The starting design was a 65-residue minibinder that laid two helices against its target, a PTS EIIA type-2 domain-containing protein from Mammaliicoccus.

The target sequence: MNESLFYEINTTNAMYQDVIEEIGSQLKKNQYIQSESVFIEEVHEREHHGNIEIFPEVILPHIQSENILKTKIFLIKSETNIINWHDQSLKLIILLNLKPQEDQAVLQDIKAFMRNLADEDFVESLI

The starting binder: EPVDYFKFYREMEAVLPKGIERLIERGRPGYIEKLVVDLYLLAFEVQIGEKSPEDAVAELREIAQ

Co-folded model of the target and the binder:
């Protein structure tokens, strides 16, 4: 059975840390990840190792690990249009979860999506 | 191995701001989004094993020149 690569999440939380914790709980419940605490650690590790902002007010954290049970691209938005991250505001978090040794067709779909992020109109359509 | 793509991200953090600064200095700020996306695609290629971290760092440094 084919599952959608994309999954939209709307949150009522306005603080990034609360959003990530909410997302981790939801992903664990849906069996997309093995461990909430590992997920939270991996997101923070990615932030520690480099800039994840790909477009004004848009970040693209991406994770590949054994903790990831299903490859998904999560489009995370706040009902208030603002998620506070450090000293700045976000309109969209694009979370890429990649399981190990994913199918080539899925990898090519992810690459095509990432190429589209260079198109300003495309990114604005996701917000 | 996931650890190797973190090495690439550290190099990207060191060179990406200089590449953006260079685009602005040359009057080409409209290319910043493409530069960022190209570097993230390169990171993804390392992550999935299509490029070695060493080859990707070389490409990153060439782009940032």
């Amino acid at each position: 059975m084919n599952e959608s690569l994309f999954y939209e999440i709307n949150t009522t939380n306005a603080m990034y840390q609360d959003v990530i914790e909410e997302i981790g709980s939801q992903l664990k419940k849906n069996q997309y990840i093995q461990s909430e605490s590992v997920f939270i650690e991996e997101v923070h590790e990615r932030e520690h190792h480099g800039n994840i902002e790909i477009f004004p007010e848009v970040i693209l954290p991406h994770i590949q690990s054994e903790n990831i049970l299903k490859t998904k691209i999560f489009l995370i938005k706040s009902e208030t249009n603002i998620i506070n991250w450090h000293d700045q505001s976000l309109k969209l978090i694009i979370l890429l979860n990649l399981k190990p040794q994913e199918d080539q067709a899925v990898l090519q779909d992810i690459k095509a999506f990432m190429r589209n992020l260079a198109d300003e109109d495309f990114v604005e359509s996701l917000i | 191995e996931p650890v190797d793509y973190f090495k690439f991200y550290r190099e990207m953090e060191a060179v990406l701001p200089k590449g953006i600064e260079r685009l602005i200095e040359r009057g080409r700020p409209g290319y910043i989004e493409k530069l960022v996306v190209d570097l993230y695609l390169l990171a993804f290629e390392v992550q999935i094993g299509e490029k070695s971290p060493e080859d990707a760092v070389a490409e990153l440094r060439e782009i940032a020149q």

The binder's first helix ran along target residues E45 to G50 and reached H62. Its second helix covered a largely hydrophobic surface that included the target's I54, L96, L98 and M114, with K111 alongside. All structures and binding outcomes here were predicted by computer, not measured.

Trial 1 made the change E45K in the binder's second helix, where the glutamate only grazed target K111. The modelled interaction got much weaker, and the starting design remained the current lead. The variant could not be placed on the target with confidence, so repulsion between the two lysines was only a plausible explanation.

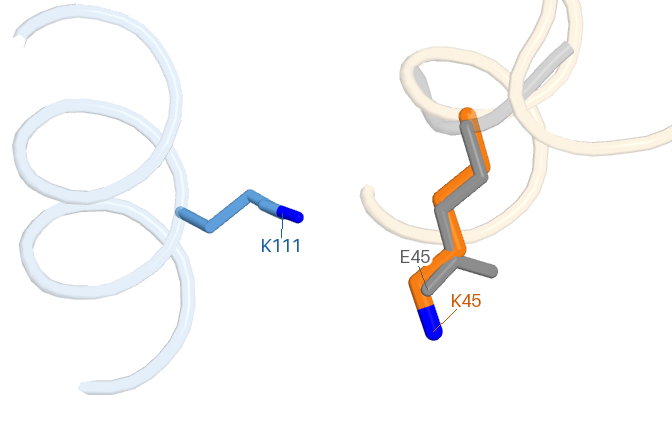
E45K is shown with the old side chain in gray, the new one in orange and target K111 in blue. In every panel, a dashed line is a polar contact in that particular model; the text goes by what most predictions agree on, which may be fewer bonds.

Trial 2 combined W and L substitutions as Y5W+E33L. Binder Y5 had hydrogen-bonded to the backbone of target H62, and E33 had rested against target F55. The pair was expected to enhance affinity greatly and became the current lead. W5 found no lasting partner, while L33 settled against the target's L117, A118 and E120, and binder K34 also reached A118. Leucine probably suited this mostly nonpolar patch, though the trial could not divide the credit between the changes.

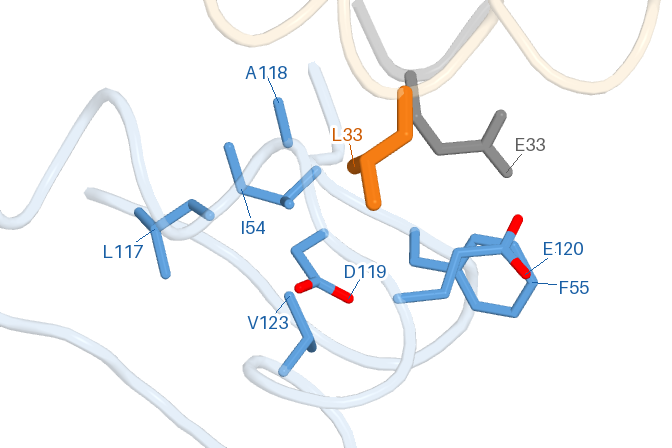
E33L is shown among target residues F55, L117, A118 and E120.

Trial 3 tried Y9L in the first helix, replacing a tyrosine that lay against target H49 and hydrogen-bonded to H62. The variant was inferior by the score and was set aside. Leucine touched target R46 instead, and its side chain had no way to make the H62 bond, a likely source of the loss.

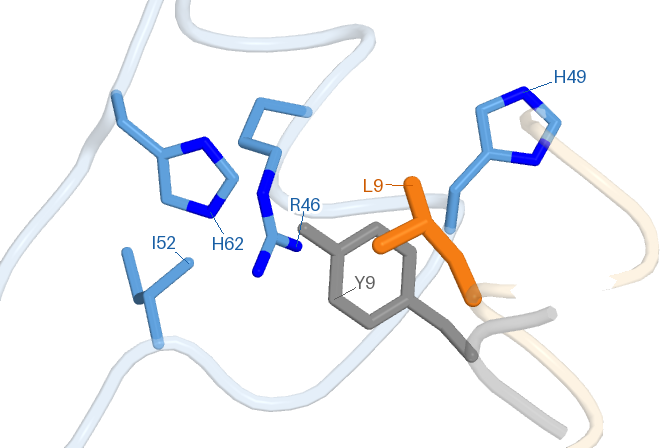
Y9L is shown with target R46, H49, I52 and H62.

Trial 4 paired two first-helix changes, F6P+E21K. Binder F6 had leaned on target H48, whereas E21 had no regular contact with the target. Predicted affinity was essentially unchanged, and neither change was kept. The proline met target H49, and K21 stayed out of the interface, so one histidine contact may simply have stood in for another.

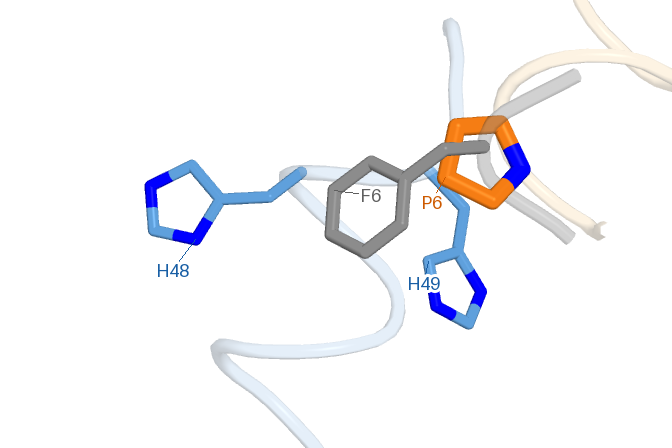
F6P is shown beside target H48 and H49.

Trial 5 returned to the tyrosine between target H49 and H62, with Y9T. This weakened the modelled interaction, so Y9 stayed. Threonine hydrogen-bonded to the backbone of H49 but did not reach H62, and binder F6 slipped off target H48. A hydroxyl on a short side chain was apparently no substitute for one at the end of a ring.

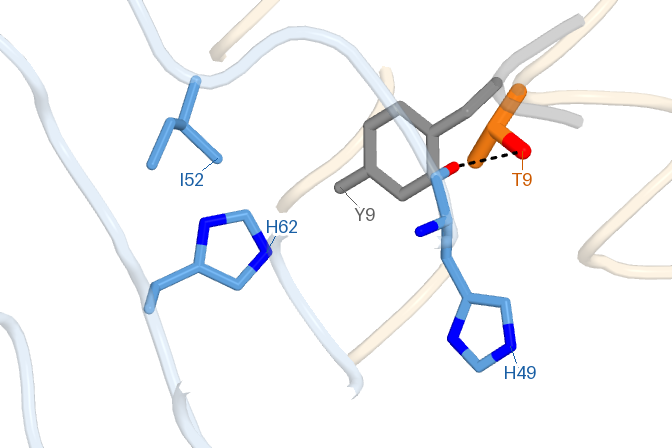
Y9T is shown near target H49, I52 and H62.

Trial 6 introduced E13I further along the first helix, where the glutamate had just brushed target N51. The change was expected to reduce affinity sharply and was dropped. Isoleucine did contact target G50 and I52, but binder Y9 lost its bond to H62 and F6 lost H48. The branched, purely nonpolar side chain may have disturbed how the helix sat against this loop.

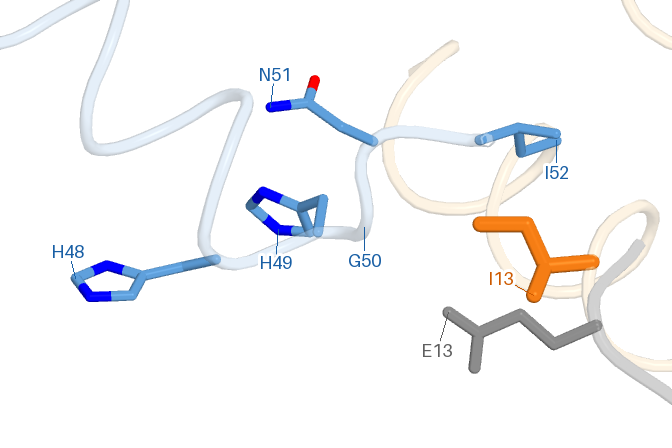
E13I is shown against the target stretch from H48 to I52.

Trial 7 replaced the same glutamate, at the edge of target N51, through E13Y. This variant was superior by the score and became the current lead. Y13 lay against target G50 and N51 and hydrogen-bonded to R46 and the N51 backbone, while binder F44 gained target L107. Tyrosine probably suited the loop because, unlike isoleucine, it offered both a flat face and a polar tip.

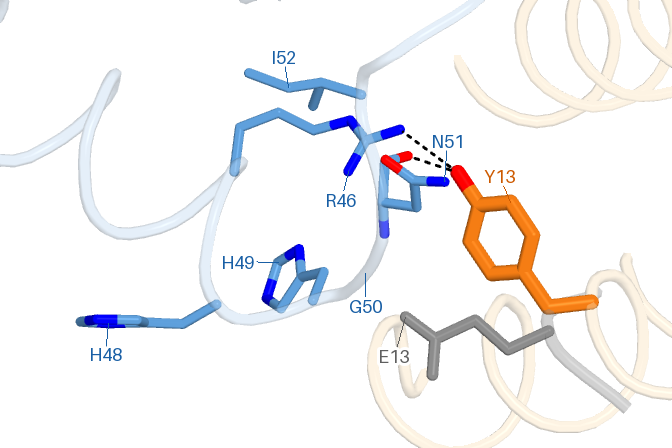
E13Y is shown with target residues including R46, G50 and N51.

Trial 8, Y9F, removed just the hydroxyl from a residue that now touched target R46 and H49 and bonded to H62. The modelled interaction got weaker, and the tyrosine was retained. Phenylalanine kept only the H49 contact. With the ring preserved, this was the clearest suggestion that the hydrogen bond itself mattered.

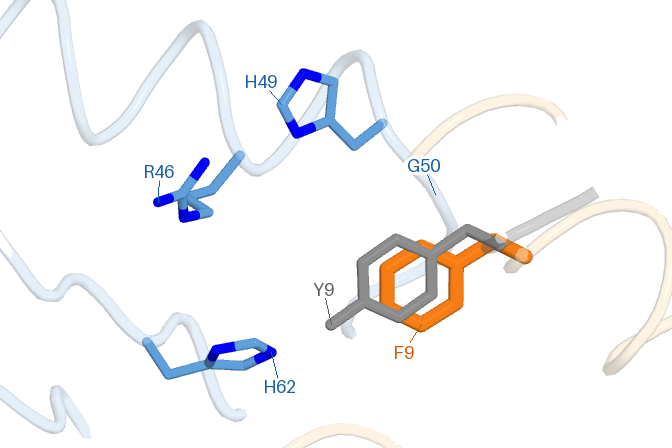
Y9F is shown among target R46, H49, G50 and H62.

Trial 9 made F6D+E50Y. Binder F6 had covered target H48 and H49, and E50, in a binder loop, had formed a salt bridge with target K111. The result was far inferior by the score, and both changes were discarded. D6 hardly reached the histidines, while Y50 touched target L107 and hydrogen-bonded to Q104. Losing the aromatic packing, the charge pair or both could have outweighed those new contacts.

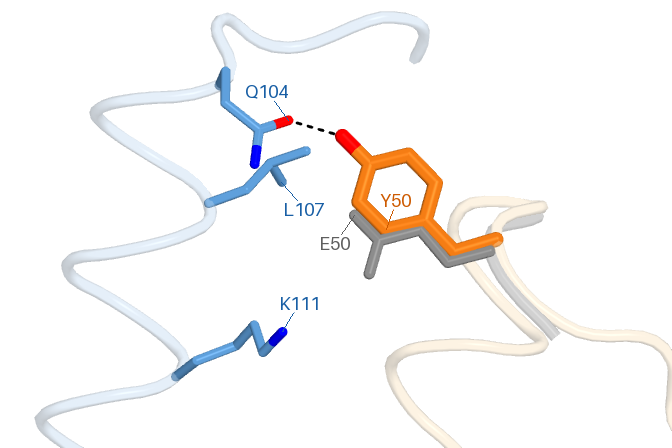
E50Y is shown with target Q104, L107 and K111.

Trial 10 tested W5S+L33Y. In the current lead, W5 rested on target H49, and L33 sat among target F55, L117, A118 and E120. Predicted affinity fell steeply, so the pair was not kept. Serine made no stable contact, and Y33 lay along the target loop from E53 to P56. The ring may have been too large for leucine's site, although removing the tryptophan could also have contributed.

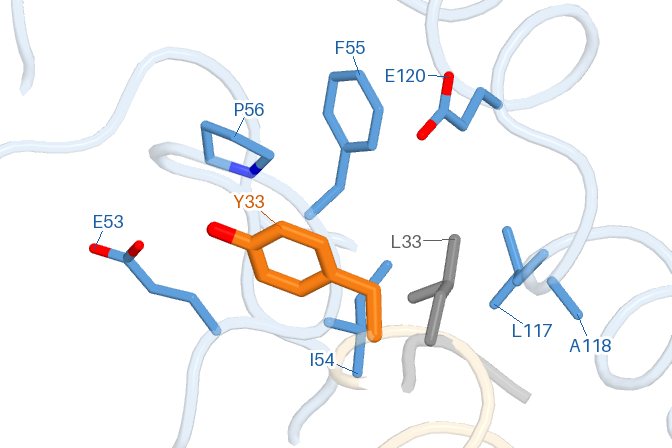
L33Y is shown with the target's E53 to P56 loop, L117, A118 and E120.

Trial 11 brought Y40W to the middle of the second helix, where tyrosine touched target I54 and L60 and hydrogen-bonded to the N51 backbone. The change was expected to reduce affinity and was left behind. Tryptophan added target I52 and H62, but binder Y13 lost its hold on R46 and G50. The larger ring perhaps crowded the neighbouring part of the interface.

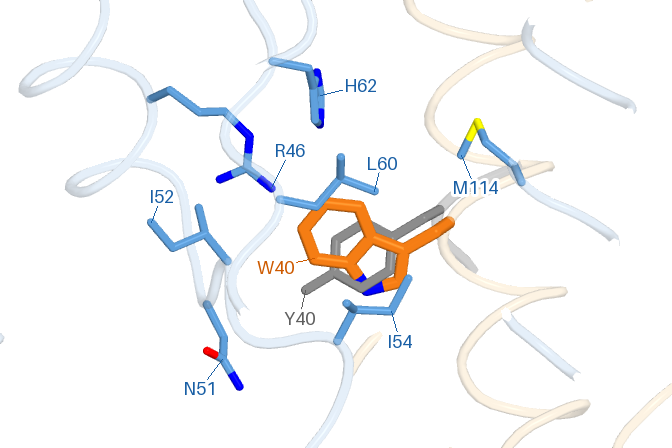
Y40W is shown among target N51, I52, I54, L60 and H62.

Trial 12, E45Q, neutralized a binder glutamate that by now formed a salt bridge with target K111. By the score, it was inferior to the current lead, which stood. Glutamine made only glancing contact with the lysine. Together with E45K, this suggested that the position needed its negative charge.

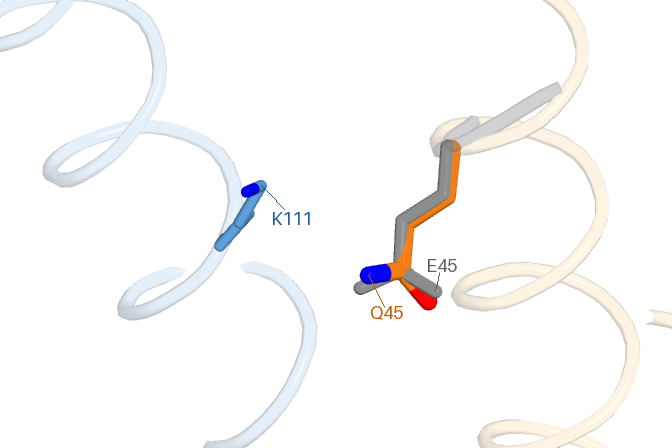
E45Q is shown next to target K111.

Trial 13 changed the binder's other salt-bridge partner for K111, with E50H. The modelled interaction weakened, and E50 stayed. Histidine only skimmed target Q104, L107 and K111. Being mostly uncharged, it presumably could not replace the attraction of a carboxylate.

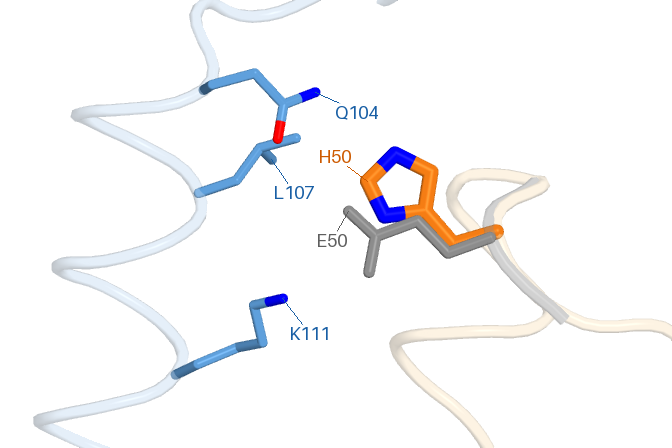
E50H is shown near target Q104, L107 and K111.

Trial 14 used Y40V to remove the ring that lay by target N51, I54 and L60. Expected affinity dropped, and the current lead held. Valine touched only target M114, and binder Y13 lost its bond to R46. The small side chain probably left this hydrophobic site underfilled.

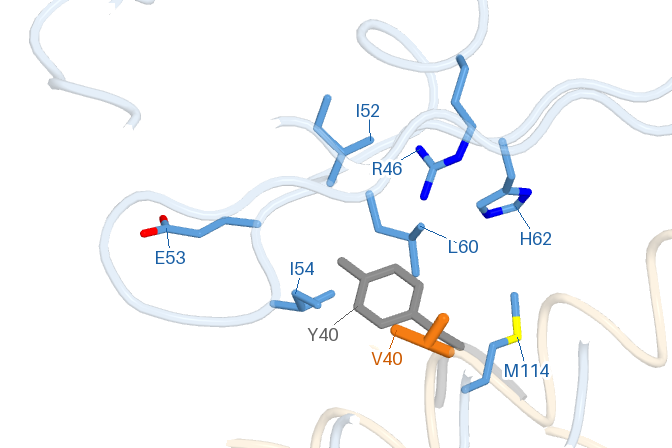
Y40V is shown with target residues including I54, L60 and M114.

Trial 15 made P17D at a first-helix position with no persistent target contact. The variant was inferior by the score, so the proline remained. Aspartate found no partner either, although binder L33 lost target L117. The local contacts did not explain this result.

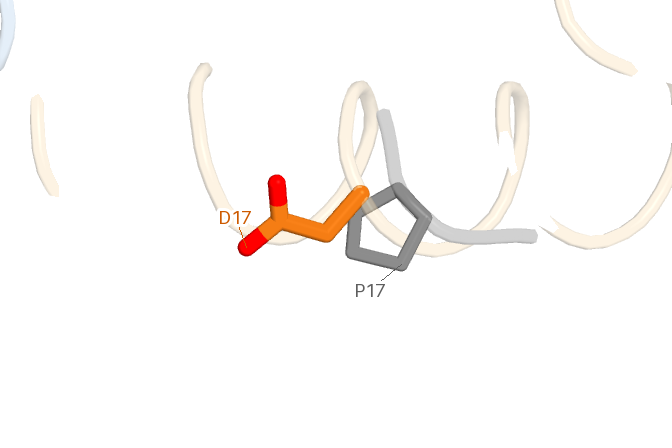
P17D is shown with no target residue close enough to be drawn.

Trial 16 exchanged isomers with L33I, where leucine contacted target F55, L117, A118 and E120. The modelled interaction got weaker, and leucine was kept. Isoleucine retained only F55 and A118. Branching nearer the backbone seemed to fit less well, suggesting that shape counted here as well as hydrophobicity.

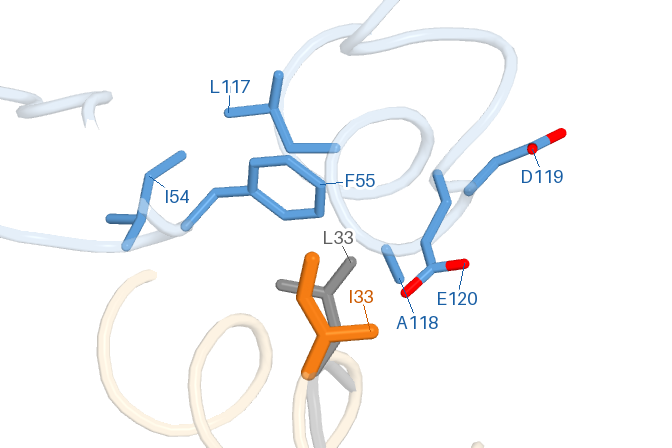
L33I is shown among target F55, L117, A118 and E120.

Trial 17 tried Y40F, deleting the hydroxyl that bonded to the target's N51 backbone while keeping the ring beside I54 and L60. The change was expected to enhance affinity and joined the current lead. F40 nestled against target I52, E53, I54 and L60. Binder Y9 gained a hydrogen bond to R46 as Y13 lost its own, and binder V37 reached I54. The site apparently preferred a nonpolar ring of this size, perhaps because burying the hydroxyl cost more than its bond returned.

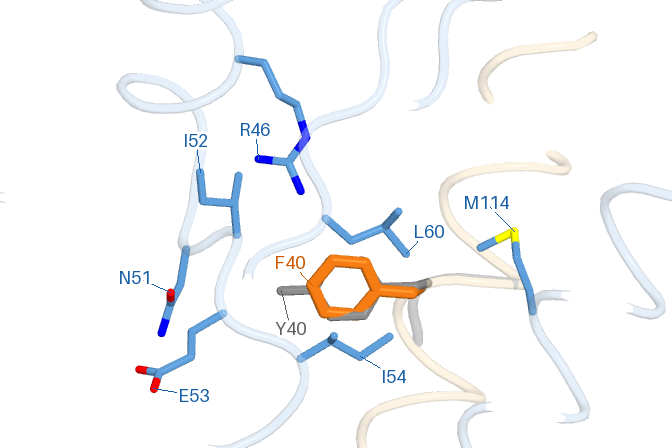
Y40F is shown with the target's N51 to I54 stretch and L60.

Trial 18 tested F6P alone, removing the ring from target H48 and H49. The variant was inferior by the score and was not adopted. Proline made only faint contact with H49, so lost packing was a plausible cause. The same change had been tolerated in trial 4, where it sat more fully against H49, but that design also carried E21K and differed at positions 13 and 40.

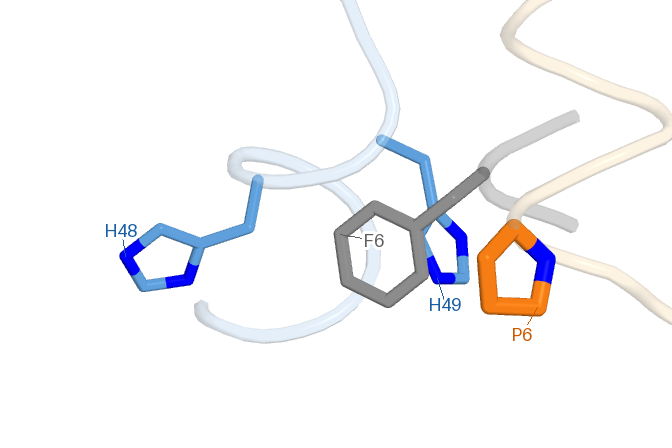
F6P is shown alongside the target histidines H48 and H49.

The best design overall carried Y5W+E13Y+E33L+Y40F. It was far superior to the start by the score, and its interface was predicted with confidence.

Its sequence: EPVDWFKFYREMYAVLPKGIERLIERGRPGYILKLVVDLFLLAFEVQIGEKSPEDAVAELREIAQ

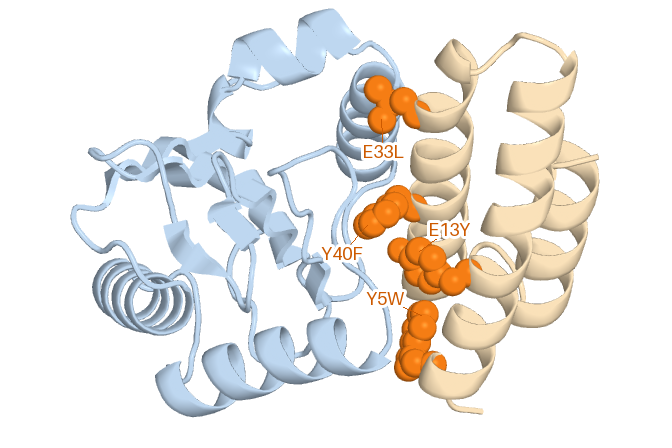
The whole final complex is shown with the target in pale blue, the binder in pale orange and the side chains that differ from the start as orange spheres.

For this target, the predictions favored aromatic side chains along the binder's first helix: Y9 bonding to target R46 and H62, Y13 lying against G50 and N51, and F6 covering H48 and H49. W5 also touched H49, but was never tested alone. On the second helix, they favored leucine at 33 against target F55 and A118, and phenylalanine at 40 against I52, I54 and L60. Binder V36, V37, L41, F44 and I48 completed the hydrophobic face, and Q47 bonded to H62, though none of these was varied. Glutamates at binder positions 45 and 50 were preferred as partners for target K111.

The predictions argued against neutralizing or reversing that negative charge, removing the Y9 hydroxyl, placing isoleucine at 13 or 33 or aspartate at 17, and making position 40 much larger or smaller than phenylalanine.